The starting design is a 92-residue helical minibinder that lays its third and fourth helices against a mostly helical patch of a bacterial glutamine-scyllo-inositol transaminase. The target sequence may be just one domain of that protein.

Target: MATIQKFEDLICWQKARELANFIFDLTDKPSFKDRGLKNQIRRAAVSPMSNIAEGFDRATRGEFVDALFIAKGEVGEVRSQLYLAYDRKYIDISTFRDGLNL

Starting binder: MSYLERRAEEYLERIKKAKNFEESIAVFREFKSFFIEEFRKTSDPERKEEIFAVAQQYVANILVVMTEQGPMSEEEQKELRRDMRELLNSLQ

Nothing here has been assayed, and all structures and effects on binding are a model's predictions.

I label target residues as such throughout, so any unlabelled residue is the binder's. On helix 3, Q56, A60 and L63 cover a nonpolar strip formed by target F56, F64, L68 and F69. Helix 4 runs alongside, bringing L80, M84 and L88 against target F69, V65 and F64. Salt bridges surround this center: E49 pairs with target R61, E68 with target K15, and R81 and R85 with target D66. Each variant is built on, and compared with, the best design so far.

The first variant is Q56E/L91Q. Q56 rests against target F56 and F64, while L91, in the tail, hydrogen bonds through its backbone to target R61. Predicted binding is essentially unchanged, and the starting design stays. Both new residues keep the old contacts, plausibly because glutamate has nearly the shape of glutamine and a backbone bond needs no particular side chain.

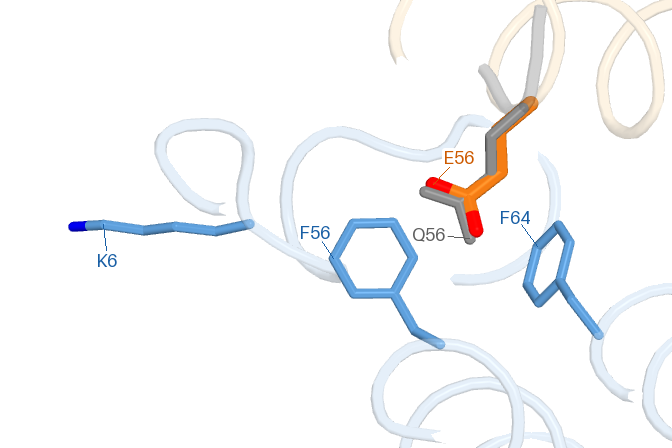
Q56E is shown with the old side chain in gray, the new one in orange, and target K6, F56 and F64 in blue. In every panel, a dashed line is a polar contact in that particular model; the text goes by what most predictions agree on, which may be fewer bonds.

E49D shortens the helix 3 acid that pairs with target R61. The swap is computed to be neutral and is not kept. Aspartate makes no lasting contact with the target, which suggests that this salt bridge contributes little.

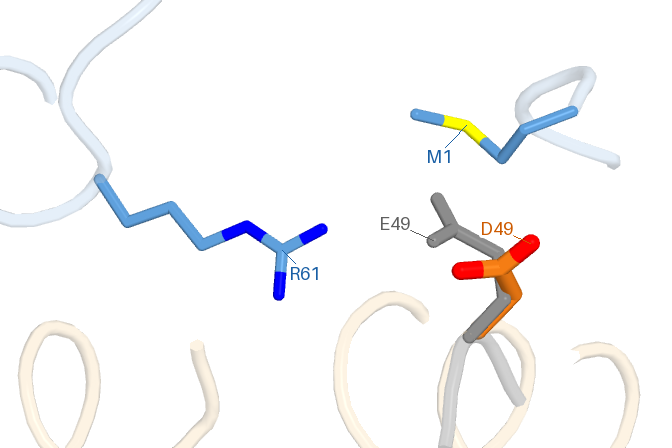
E49D beside target M1 and R61.

F52Y/Q56R changes neighboring turns of helix 3, where F52 leans on target R61 and Q56 on target F56 and F64. This variant is predicted to bind more tightly and becomes the best design so far. Y52 and R56 have the same partners as before, so the contacts don't explain the gain. Arginine may lie well against the aromatic rings, and tyrosine may suit a polar edge, but neither swap is tested alone.

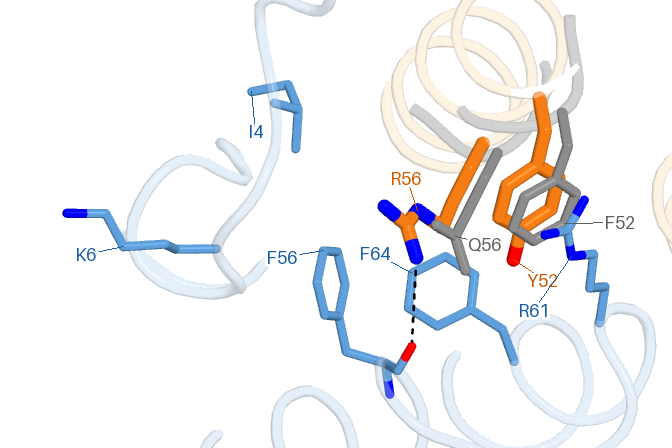
F52Y/Q56R with target F56, R61 and F64.

R81H, on helix 4, replaces an arginine that lies against target F69 and forms a salt bridge with target D66. The modelled interface is about as good as before, and R81 stays. Histidine touches both partners and hydrogen bonds to the aspartate, although nearby R85 loses its contact with target V65 and its bond to the backbone of target G62. A full positive charge at 81 appears optional.

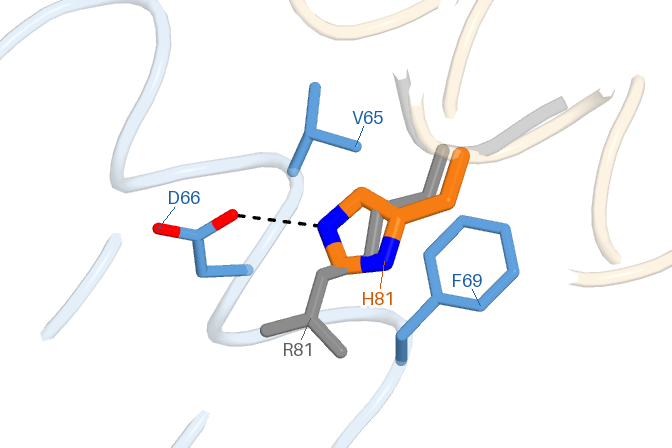
R81H facing target V65, D66 and F69.

Y52D/R56F puts an acid where tyrosine meets target R61, and a ring where arginine meets target F56 and F64. It is predicted to bind far more weakly and is dropped. The model finds no reliable placement for the binder, so there are no new contacts to read. An acid near arginine and a ring near rings both sound sensible, but aspartate offers little packing surface and phenylalanine is much less flexible than arginine. Either could be responsible.

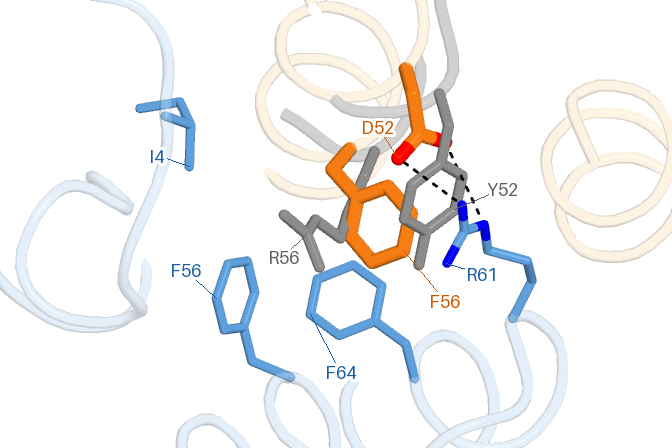
Y52D/R56F near target F56, R61 and F64.

E50Q removes the charge from a helix 3 residue that only grazes target M1 and A2. Predicted binding holds level, and the swap is left behind. Glutamine brushes target T3 instead, as fits a position at the fringe of the site.

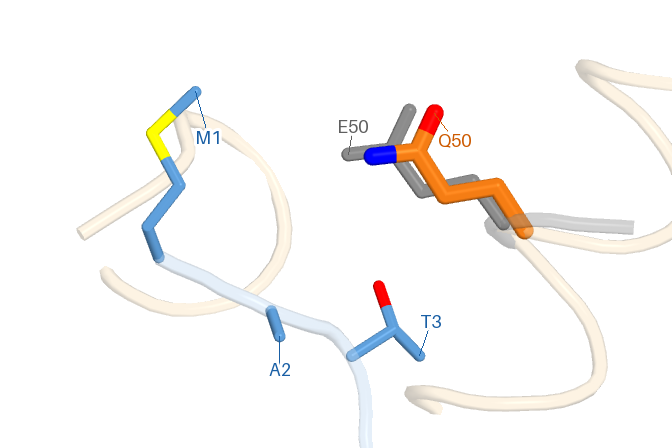
E50Q alongside target M1, A2 and T3.

Q77M exchanges the helix 4 glutamine that hydrogen bonds to target K72 for a nonpolar residue. The computed effect is negligible, so Q77 remains. Methionine makes only glancing contact with target F69 and K72, and the hydrogen bond seems dispensable.

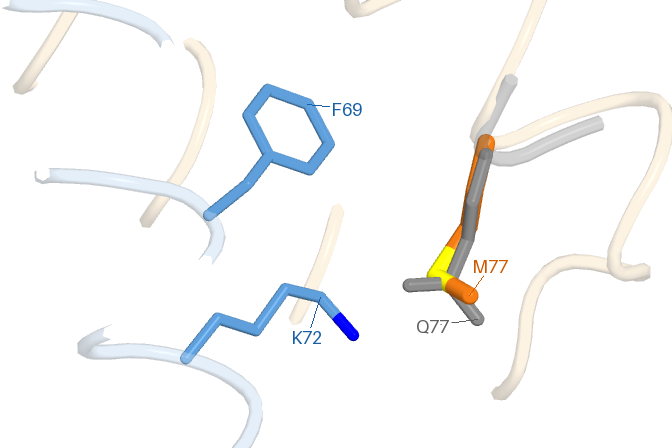
Q77M next to target F69 and K72.

Y52V trades the ring lying on target R61 for a small branched side chain. The variant is predicted to bind about equally well, and tyrosine is retained. Valine still reaches target R61, and A53 picks up target T3. Meanwhile E49 and L91 lose their polar links to target R61, and R85 sits less closely against target D66. Position 52 apparently does not have to be aromatic.

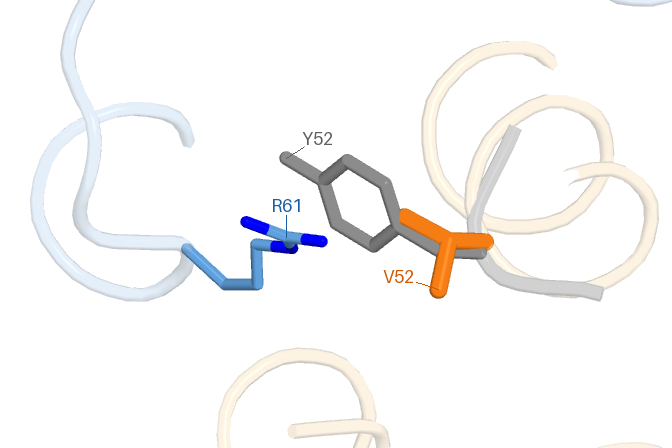
Y52V against target R61.

M84I alters the middle of helix 4, where methionine nestles against target V65 and F69. The modelled interface deteriorates sharply, and M84 stays. No dependable binding arrangement emerges. Since this is a single swap between nonpolar residues of similar size, shape is the likely issue: isoleucine branches next to the backbone and may not fit where a slender, flexible methionine does.

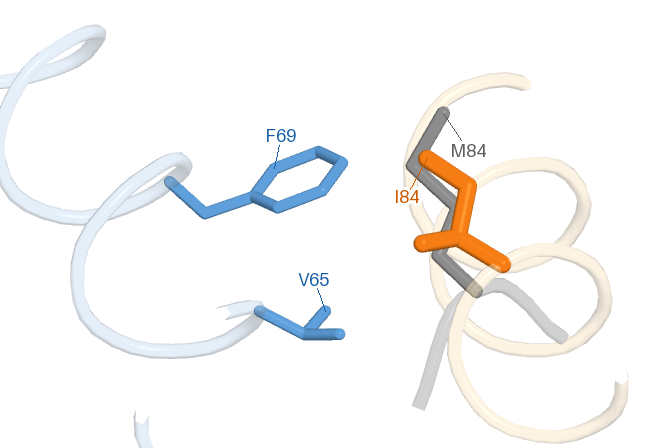
M84I with target V65 and F69.

R56K/L88W changes both contact helices, with R56 lying over target F56 and F64, and L88 over target R61 and V65. The pair is computed to be strongly unfavorable and is discarded. The binder can no longer be positioned with any certainty. Tryptophan may be too bulky for the leucine's space, though a cost from losing arginine's flat end group cannot be excluded.

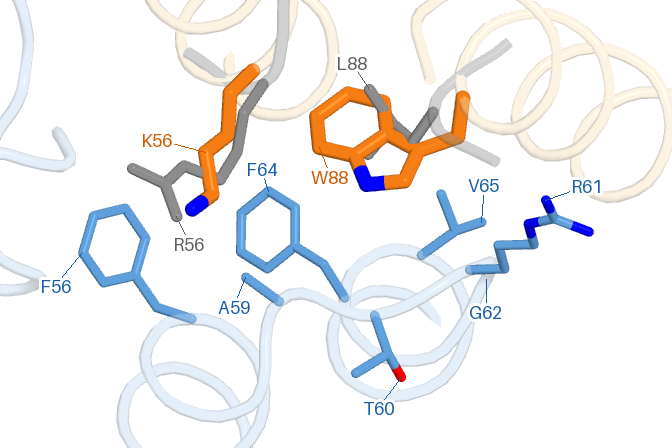
R56K/L88W among target F56, R61, F64 and V65.

E50H/Q77M/R81A/L88V mostly concerns helix 4. Beforehand, E50 skims target M1 and A2, Q77 bonds to target K72, R81 engages target D66 and F69, and L88 touches target R61 and V65. The combination is predicted to weaken binding and is not adopted. H50 grazes target T3, M77 and L63 meet target K72, and V88 keeps the leucine's partners. A81 retains target F69 but loses target D66, and R85 loosens its hold on target G62 and D66. Q77M was neutral alone, as was another swap at 50, so suspicion falls on the smaller side chains at 81 and 88.

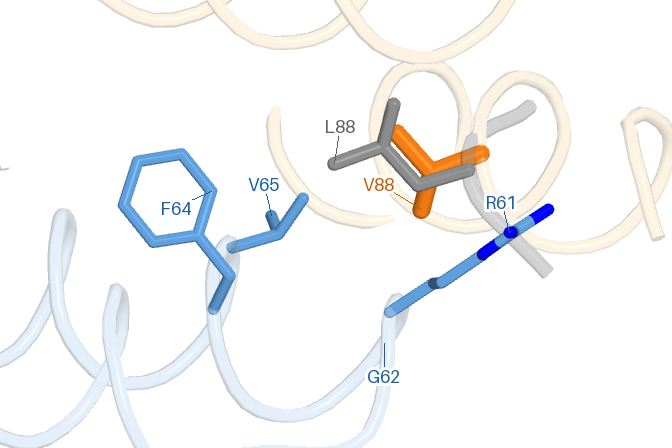
The L88V swap near target R61, F64 and V65.

V64L lengthens a helix 3 residue that sits against target C12 and K15. The modelled interface improves, making this the best design so far. Leucine contacts target I11 and K15, and farther along the helix A53, R56 and Q57 all engage target Q5. Q57 leaves target I4, and the salt bridge from E68 to target K15 disappears. Leucine's longer reach and greater preference for helices may help helix 3 settle, apparently outweighing the lost charge pair.

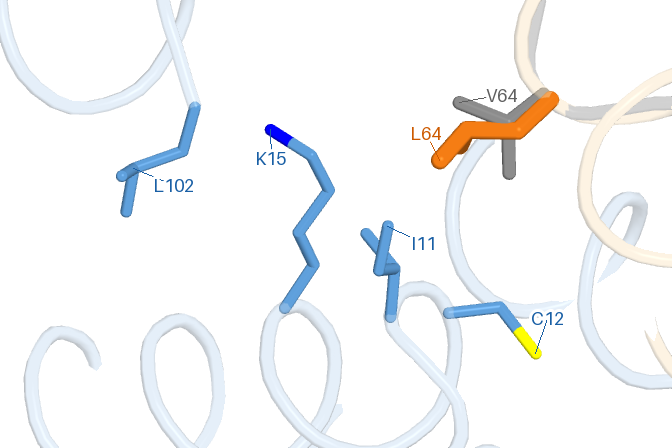
V64L beside target I11, C12 and K15.

E46V/Y52Q/V59L/L88M spreads its swaps across the site. E46 bonds to the backbone of target M1 and A2, Y52 leans on target R61, V59 just reaches target V65 and L68, and L88 covers target R61 and V65. The variant is predicted to bind more weakly and is set aside. V46 loses touch with the target, Q52 hydrogen bonds to target R61, and L59 settles onto target V65 as M88 leaves it. The E49 salt bridge also goes, and R56 gives up target Q5 and ends up near the like charge of target R61. That repulsion or the altered packing at 88 could be the cost, but the swaps cannot be separated.

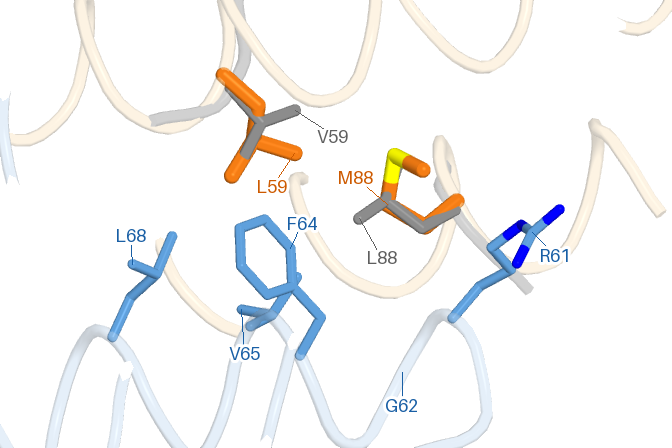
V59L and L88M with target R61, F64, V65 and L68.

L63K/T67D places opposite charges a turn apart on helix 3, where L63 lies on target L68 and F69, and T67 on target K72. The pair is predicted to strengthen binding greatly and is carried forward. K63 keeps target F69, and D67 rests against target K72. Elsewhere, L64 adds target C12, while R56 and Q92 bond to the backbone of target F56 and A59, respectively. A53 and R56 let go of target Q5, and Q77 loses its bond to target K72. Aspartate may benefit from the target lysine's charge, although no salt bridge is seen, and the hydrocarbon stem of K63 can still cover a ring. The credit belongs to the pair.

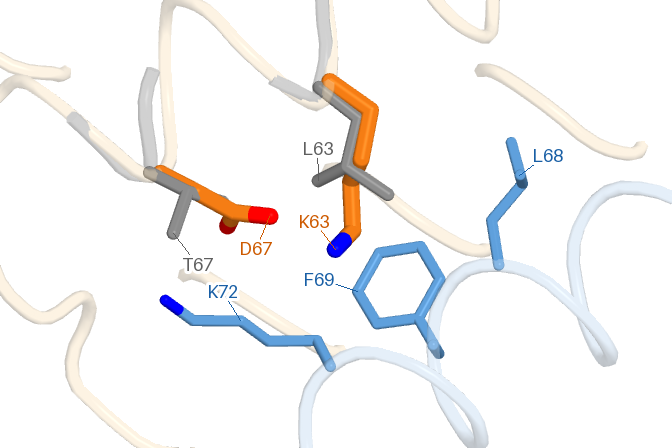
L63K/T67D facing target L68, F69 and K72.

E46D shortens a helix 3 residue that by now has no persistent partner on the target. Computed binding hardly moves, and E46 is kept. Aspartate finds no partner either, which probably explains the indifference.

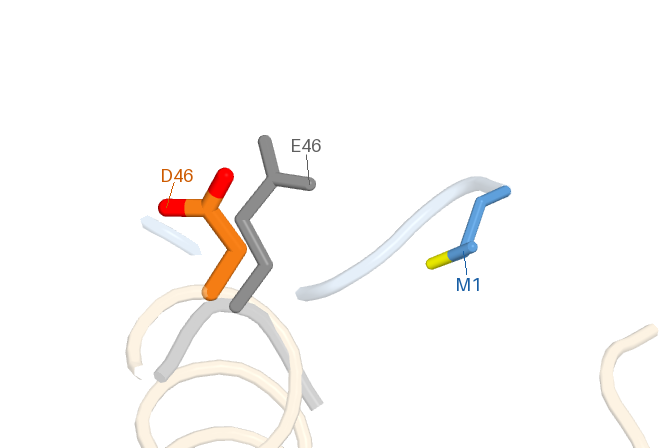
E46D near target M1.

E46L/E49Q/D67Q/N89L removes three acids and an asparagine. E46 is free of the target, E49 pairs with target R61, D67 touches target K72, and N89 bonds to the backbone of target G62. Predicted binding becomes far weaker, and none of the swaps is retained. There is no trustworthy complex to inspect. Earlier swaps at 46 and 49 alone were tolerated, which points toward 67 or 89. Those swaps preserved the charge, however, so losing negative charge near the target's basic residues may also matter.

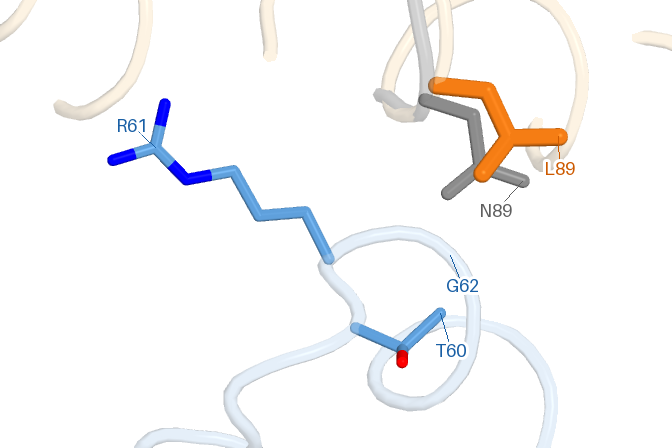
N89L, with the variant laid onto the earlier design's pose, beside target T60, R61 and G62.

K63F/D67T replaces the lysine on target F69 with a ring and restores threonine opposite target K72. The change is computed to be unfavorable, so K63 and D67 stay. Yet F63 reaches target L68, F69 and K72, T67 still touches target K72, and A53 and R56 regain target Q5. Broader contact need not mean a better design. The result supports the idea that the charged pair suits this edge, without showing which member matters more.

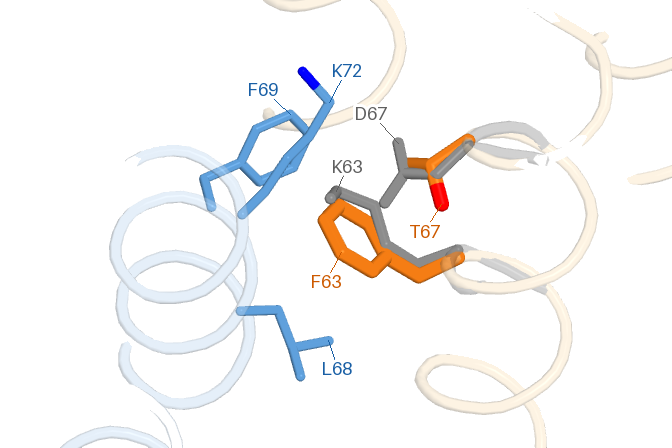
K63F/D67T against target L68, F69 and K72.

F39W/A60S/R81H/R85K involves three helices. F39, on helix 2, has no regular contact with the target, A60 sits on target F64 and L68, and both arginines pair with target D66, with R81 also on target F69 and R85 on target G62 and V65. The variant is predicted to bind more tightly, and all four swaps are kept. W39 brushes target R61, S60 keeps alanine's partners, and H81 touches target V65 and F69 while hydrogen bonding to target D66. K85 preserves the packing and salt bridge but loses the bond to the backbone of target G62. Q57 gains target L10, and Q92 bonds to the backbone of target R61. R81H alone was neutral in an earlier design, so the benefit probably involves the other swaps or their combination.

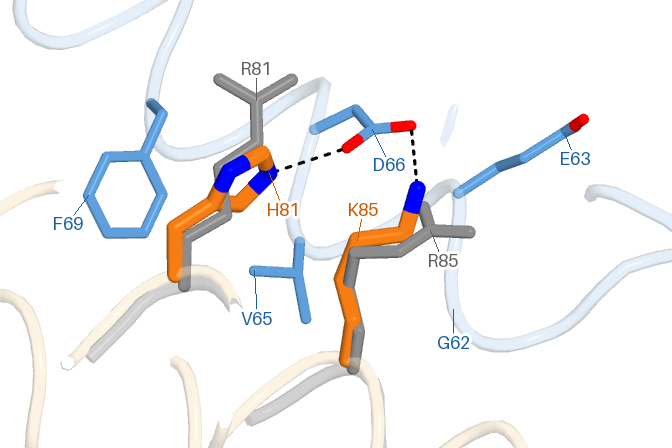
R81H and R85K with target G62, V65, D66 and F69.

That variant is the best design overall. It carries F39W/F52Y/Q56R/A60S/L63K/V64L/T67D/R81H/R85K, has a confidently modelled interface, and is predicted to bind far more tightly than the starting design.

Final binder: MSYLERRAEEYLERIKKAKNFEESIAVFREFKSFFIEEWRKTSDPERKEEIYAVARQYVSNIKLVMDEQGPMSEEEQKELHRDMKELLNSLQ

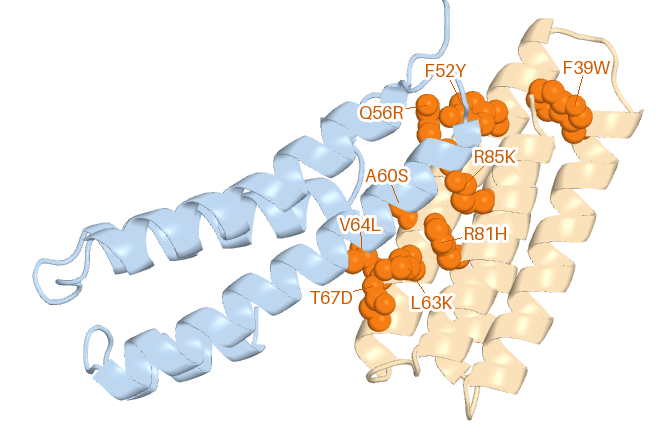
The whole final complex, with the target in pale blue, the binder in pale orange, and side chains that differ from the start as orange spheres.

For this target, the predictions favor a closely fitted center over target F56, F64, V65, L68 and F69. On helix 4, that means leucine at 80, methionine at 84 and leucine at 88. The case for M84 is the cleanest, whereas 80 was never varied, and every replacement of L88 lost in the company of other swaps. On helix 3, they favor arginine at 56 with tyrosine or valine at 52, a small residue at 60, and leucine at 64 reaching target I11.

Around that center, they favor lysine at 63 with aspartate at 67 near target F69 and K72, and, facing target D66, a hydrogen bond donor at 81 and a positive residue at 85. N89 and Q92 bond to the target backbone and are reasonable to preserve, though neither is tested alone. Positions 46, 49, 50 and 77 each tolerate the single swap tried. The changes to avoid are isoleucine at 84 and, on the evidence of combined swaps, resizing 88, trimming 81 to alanine, replacing R56, trading the charged pair at 63 and 67 for uncharged residues, and stripping several acids from helix 3 at once.